# Reshaping a nanobody against the toxin RelE

The surface that concerns us was a mostly helical face of RelE, a bacterial addiction module toxin, bordered by strand and loop residues and mixing hydrophobic side chains with charged ones. Every structure and binding effect here came from computation, and none from measurement at the bench.

The target: MLASLSLICYNSSTVWQIEFYRDKNGREPLTAFLNGFPFKTRARVVKLIDLLAAYGVLLKEPYTRQIKGKIRELRIKDNLGQVRVLYFTFTGRRIVLLHGFLKKTDKTPGREIALAEKRMKDFIERYGGKS

The starting nanobody: QVQLQESGGGLVQAGGSLRLSCAASEHTLDILALGWFRQAPGKEREFVAAIWRFSGFTYYADSVKGRFTISRDNAKRTQYLQMSSLKPEDTAVYYCAASRDMDKLLRASDYDYWGQGTQVTVSS

Numbering ran sequentially along each chain, with no antibody scheme. Each candidate carried replacements in the binder and was compared with the incumbent, the best design up to that point. We began with an incumbent that could not be placed reliably on the target.

## 1. L106G

With the binder edited by L106G, it was predicted to bind less strongly. Glycine stripped a hydrophobic side chain from CDR3, but neither version had a dependable pose in which to trace the cause. The starting design stayed.

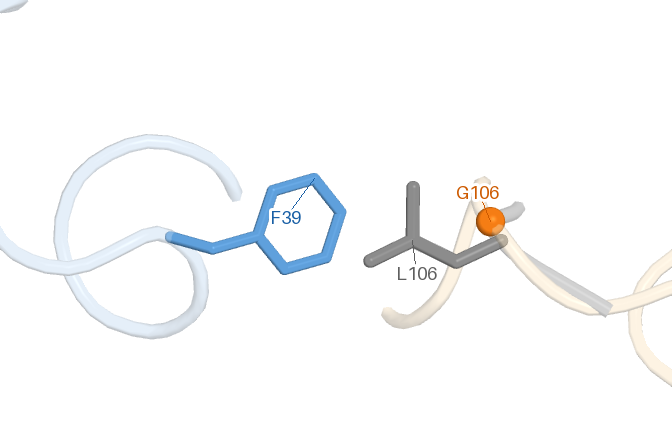
L106G near target F39, with the old side chain gray, the new one orange and target residues blue. Dashes in these pictures mark polar contacts in a single prediction; a bond that most other predictions lack is treated as absent in the text.

## 2. D103G

Under D103G, computed affinity moved downward. CDR3 gave up a negative charge and probably gained flexibility, though the binder's placement remained too uncertain to say which mattered. We kept aspartate.

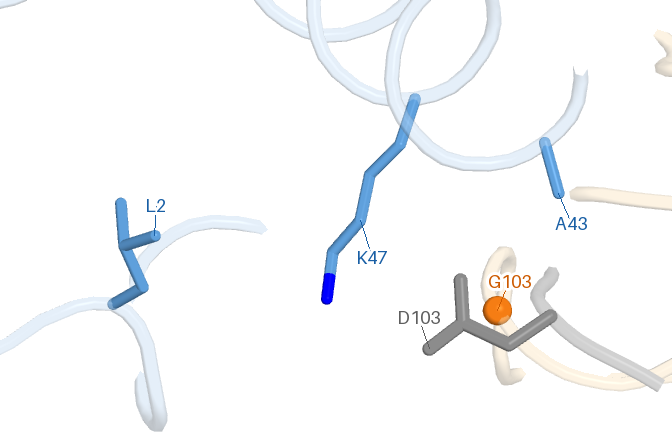
D103G with target L2, A43 and K47.

## 3. S55H+Y59D

When S55H+Y59D was introduced, modelled binding weakened. In CDR2, a small hydroxyl side chain became a ring and an aromatic became an acid. Lacking a trustworthy pose, we could blame neither, and both were dropped.

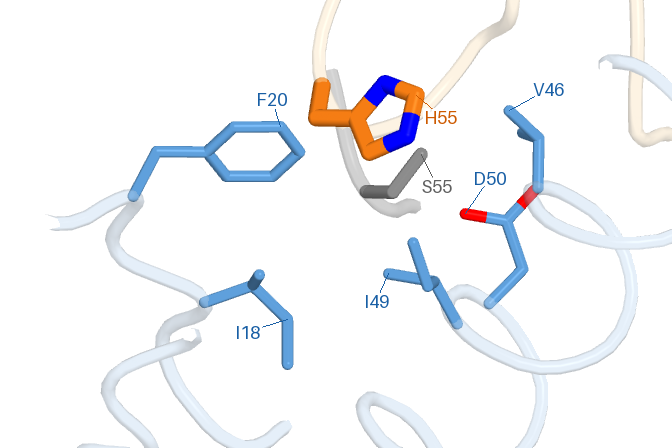
S55H with target I18, F20, V46, I49 and D50.

## 4. L29D+F57T

Edited by L29D+F57T, the binder was expected to hold less strongly and was set aside. CDR1 and CDR2 each traded a hydrophobic residue for a polar one. Lost nonpolar surface was a plausible cause, but there were no reliable contacts to check.

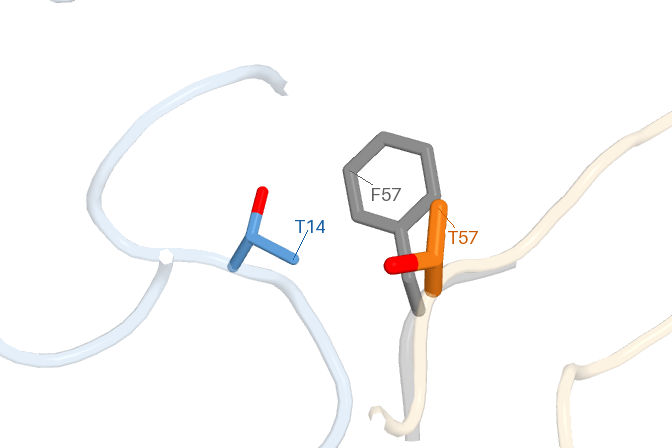
F57T near target T14, with the old binder laid onto the new pose.

## 5. L106F

Under L106F, predicted affinity fell. An aromatic ring, like glycine before it, failed to settle the pose, leaving the reason unclear. The starting design was still the incumbent.

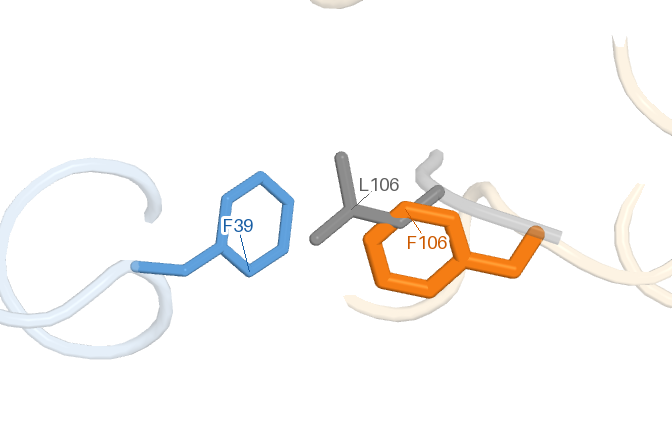
L106F beside target F39.

## 6. L29F+L32N

Once L29F+L32N was introduced, modelled binding improved, and this candidate became the incumbent. A credible pose now emerged: in CDR1, F29 rested against target Y10, while N32 grazed target L5, S6 and D50. Pairing aromatic rings may have helped anchor the loop, but the replacements arrived together and neither could claim the credit.

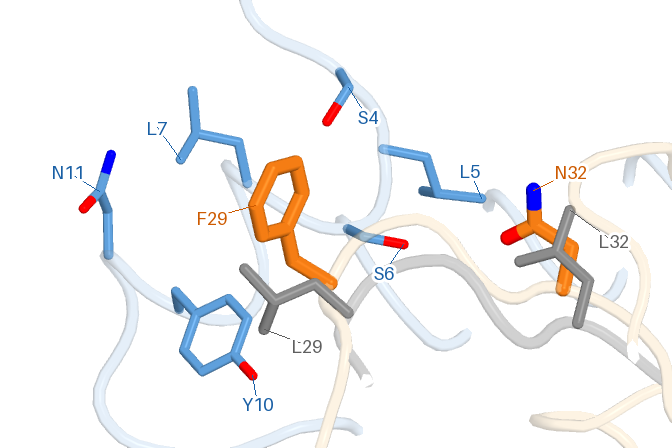
L29F+L32N with target S4, L5, S6, L7, Y10 and N11.

## 7. Y59V

With Y59V, the binder was predicted to bind more strongly, and valine was carried forward. The CDR2 tyrosine had lain against target F39 and R42, whereas valine met only F39. A compact hydrophobic group apparently sufficed beside that ring, although the contacts alone did not explain the gain.

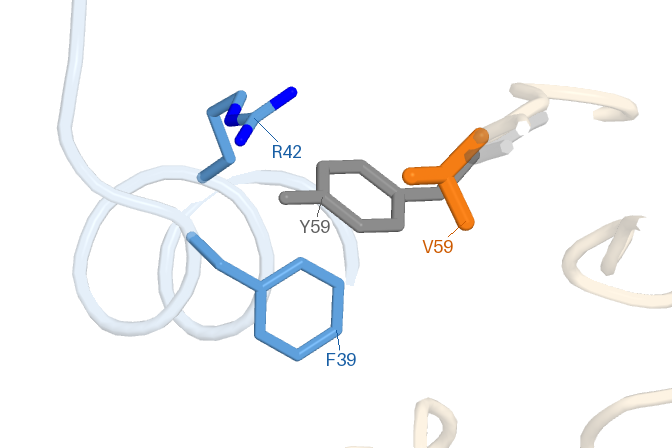
Y59V with target F39 and R42.

## 8. R53S

Under R53S, computed affinity dropped sharply. The CDR2 arginine had only brushed target D50, yet with serine the pose became unreliable. So faint a contact hardly explained the loss; perhaps the long, positive side chain supported the loop or complemented that acid. Arginine stayed.

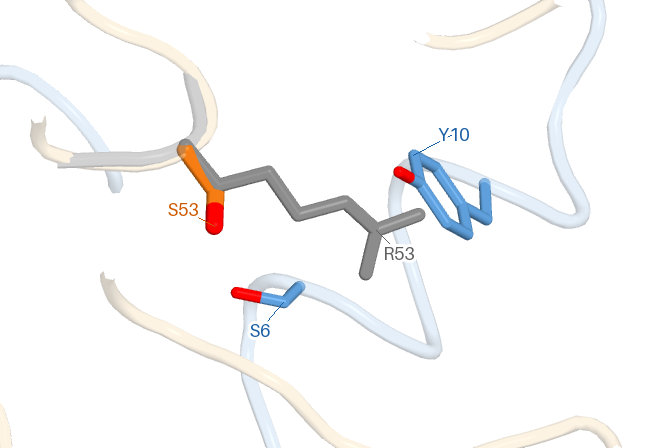
R53S with target S6 and Y10.

## 9. F54L

When F54L was introduced, predicted binding improved greatly, giving us a new incumbent. In CDR2, phenylalanine had contacted target V15 and D50; leucine kept D50 and met A53 in place of V15. The smaller, branched side chain probably fitted more snugly against the helix, where alanine leaves room for a close approach.

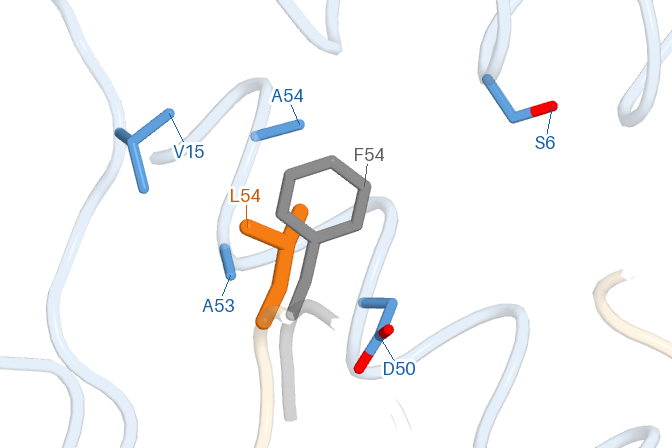
F54L with target S6, V15, D50, A53 and A54.

## 10. F29M

Edited by F29M, the binder was expected to bind about as strongly. Methionine leaned on target Y10 just as phenylalanine had, suggesting that this CDR1 position could use hydrophobic bulk without a ring. The incumbent kept F29.

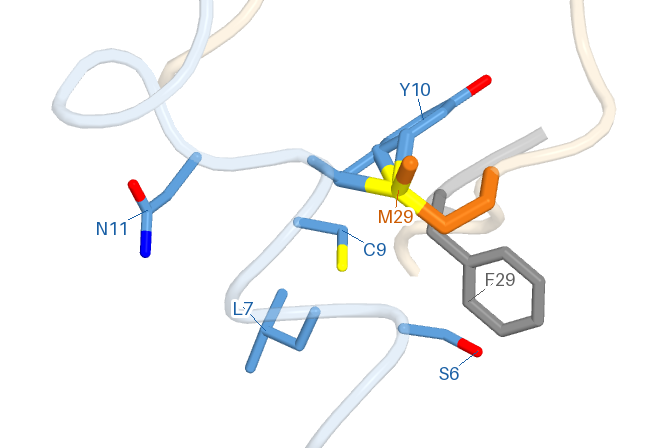
F29M with target S6, L7, C9, Y10 and N11.

## 11. V59Y+D101S

Under V59Y+D101S, modelled affinity fell steeply, and the pair was discarded. Tyrosine again reached target R42 as well as F39, while position 101 in CDR3 had no lasting target contact before or after. Elsewhere, binder F29 picked up target L7, and binder W52 lost target D50. That rearrangement may have been costly, but we could not assign it to either replacement.

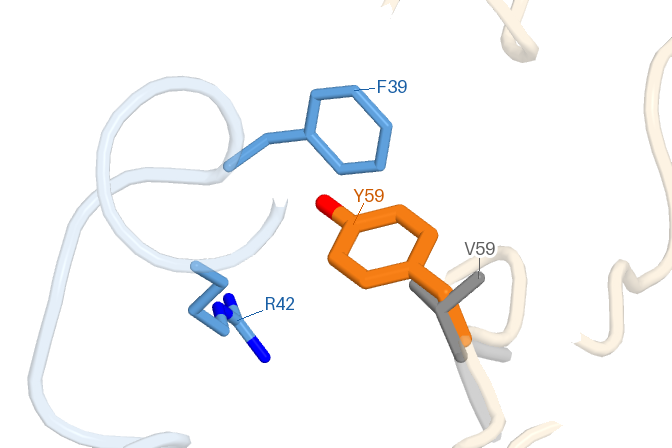
V59Y with target F39 and R42.

## 12. I31T

When I31T was introduced, predicted binding stayed about the same. Neither side chain at this CDR1 position consistently touched the target, but the pose shifted. Binder L54 gained a backbone hydrogen bond to target D50, and binder H27 left target Y10, changes that may have offset each other. The incumbent stood.

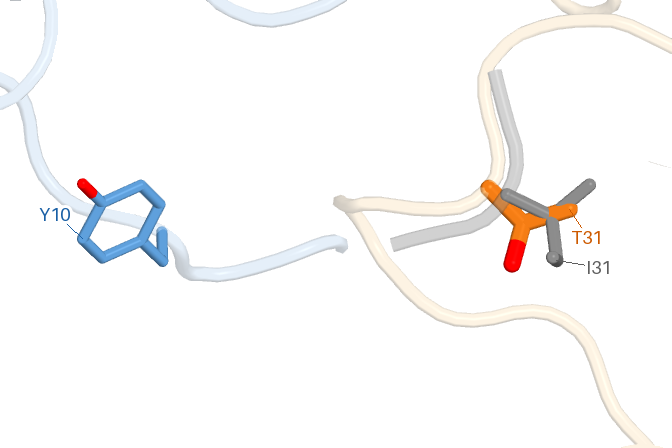
I31T near target Y10.

## 13. L34G+V59Y

Carrying L34G+V59Y, the binder was computed to bind about as strongly, so the incumbent remained. Binder position 34, in CDR1, made no sustained target contact either way. Y59 added target R42 to its F39 contact, and binder L54 gained the backbone hydrogen bond to target D50. Tyrosine thus seemed tolerable in some company, which cautioned against blaming it alone for candidate 11.

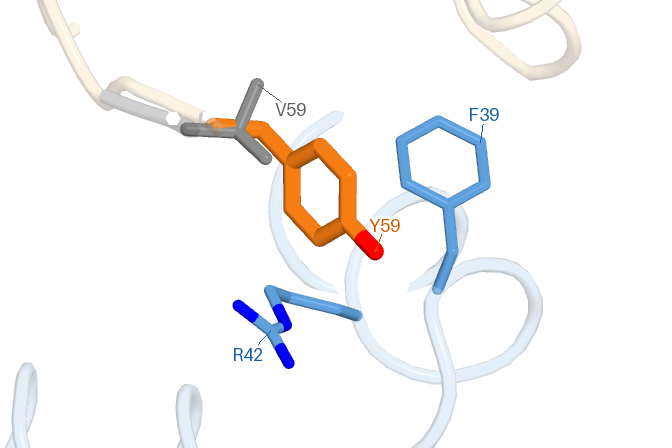
V59Y alongside target F39 and R42.

## 14. F57N+L105P

Under F57N+L105P, predicted affinity plunged, and neither replacement was retained. In CDR2, F57 had nestled among target F20, T31, L34 and V46; in CDR3, L105 had pressed against target F39. Afterward there was no dependable pose. Asparagine would suit that largely nonpolar patch poorly, and proline could distort CDR3, so either might have done the damage.

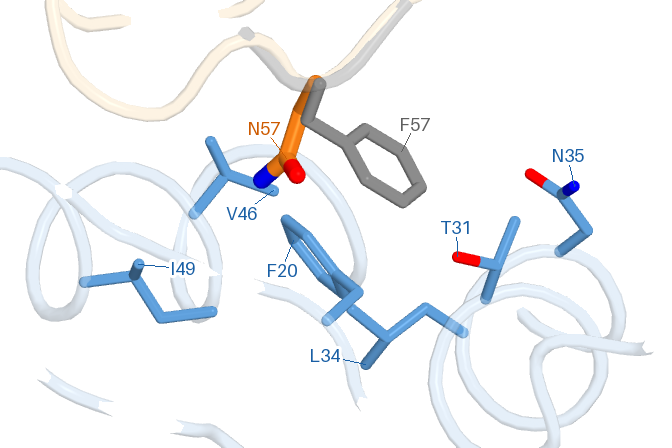
F57N with target F20, T31, L34, N35, V46 and I49, the variant laid onto the earlier design's pose.

## 15. L106M

When L106M was introduced, modelled binding weakened greatly, and we kept leucine. Both side chains lay against target F39, though binder H27 lost target Y10. That contact had also vanished in candidate 12 with little net effect, so it was an incomplete explanation. With glycine and phenylalanine also disfavored earlier, leucine's particular shape seemed to matter.

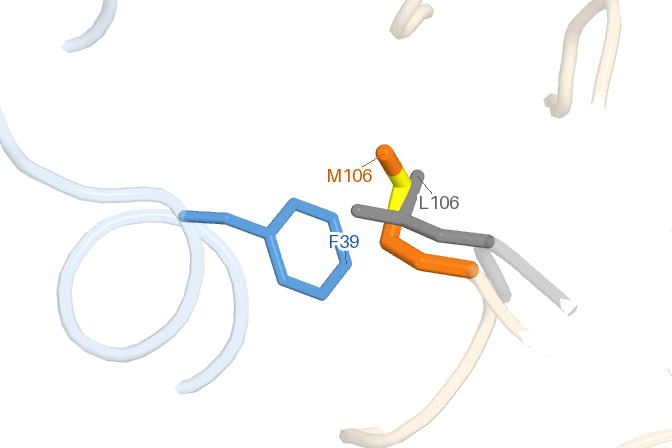
L106M beside target F39.

## 16. R107K

Edited by R107K, the binder was expected to hold about as strongly. This CDR3 position kept its positive charge and had no persistent target contact in either form, which probably explained the indifference. The incumbent was unchanged.

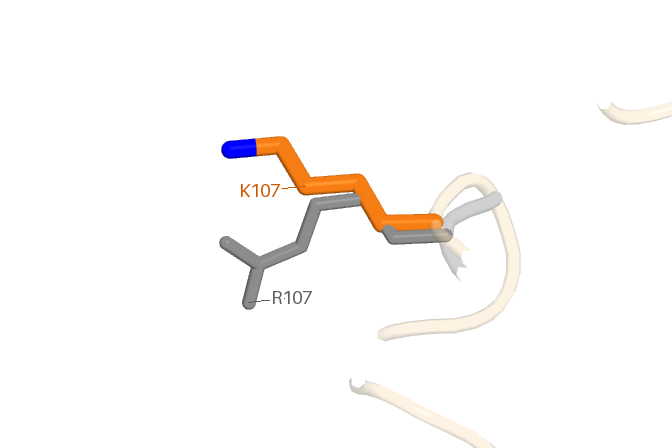
R107K, with no target residue close enough to be drawn.

## 17. R53N+L54Y

Under R53N+L54Y, computed affinity dropped steeply, and the candidate was discarded. In the incumbent, R53 lay against target Y10, and L54 against target D50 and A53; the new pair left no credible pose. Losing arginine echoed candidate 8, and restoring a ring ran against candidate 9, so both were plausible causes.

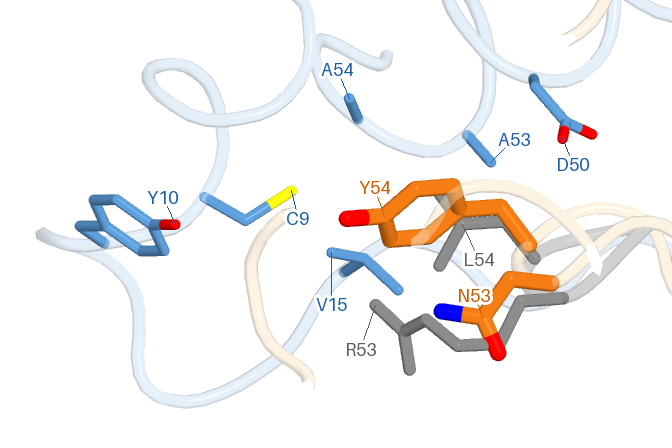
R53N+L54Y with target C9, Y10, V15, D50, A53 and A54.

## What the predictions favored

The best design was candidate 9, carrying L29F+L32N+F54L+Y59V. It had a confidently modelled interface and was predicted to bind far better than the start.

Its sequence: QVQLQESGGGLVQAGGSLRLSCAASEHTFDINALGWFRQAPGKEREFVAAIWRLSGFTVYADSVKGRFTISRDNAKRTQYLQMSSLKPEDTAVYYCAASRDMDKLLRASDYDYWGQGTQVTVSS

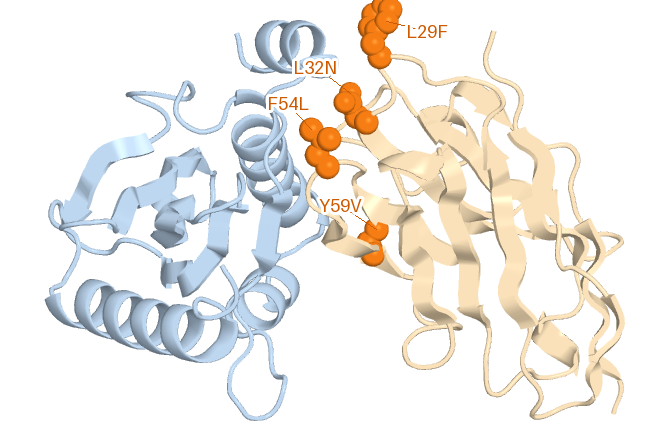
The whole final complex, with the target pale blue, the binder pale orange and side chains that differ from the start as orange spheres.

The predictions favored hydrophobic cover over much of this face. Target F39 was surrounded by binder W52, V59, L105 and L106, with leucine preferred among the residues tried at 106 and valine preferred at 59 in the only direct comparison. W52 also reached target A43, V46 and D50, while binder F57 set its ring against target F20, T31, L34 and V46. Target Y10 met binder H27, R53 and F29, where methionine served about equally well.

The target's charges had polar partners. Binder S55 hydrogen-bonded to target D50 through both backbone and side chain, and binder D103 formed a salt bridge with target K47, with binder M102 lying against both target residues. Beside target D50 and A53, leucine was strongly favored over phenylalanine at binder position 54.

The models argued against shortening binder R53, removing the acid at 103, putting a ring at 54 or replacing L106. Polar residues at 57 also fared poorly, though only ever in paired replacements. Modest changes at binder positions 31 and 107, which lacked lasting target contacts, made little predicted difference.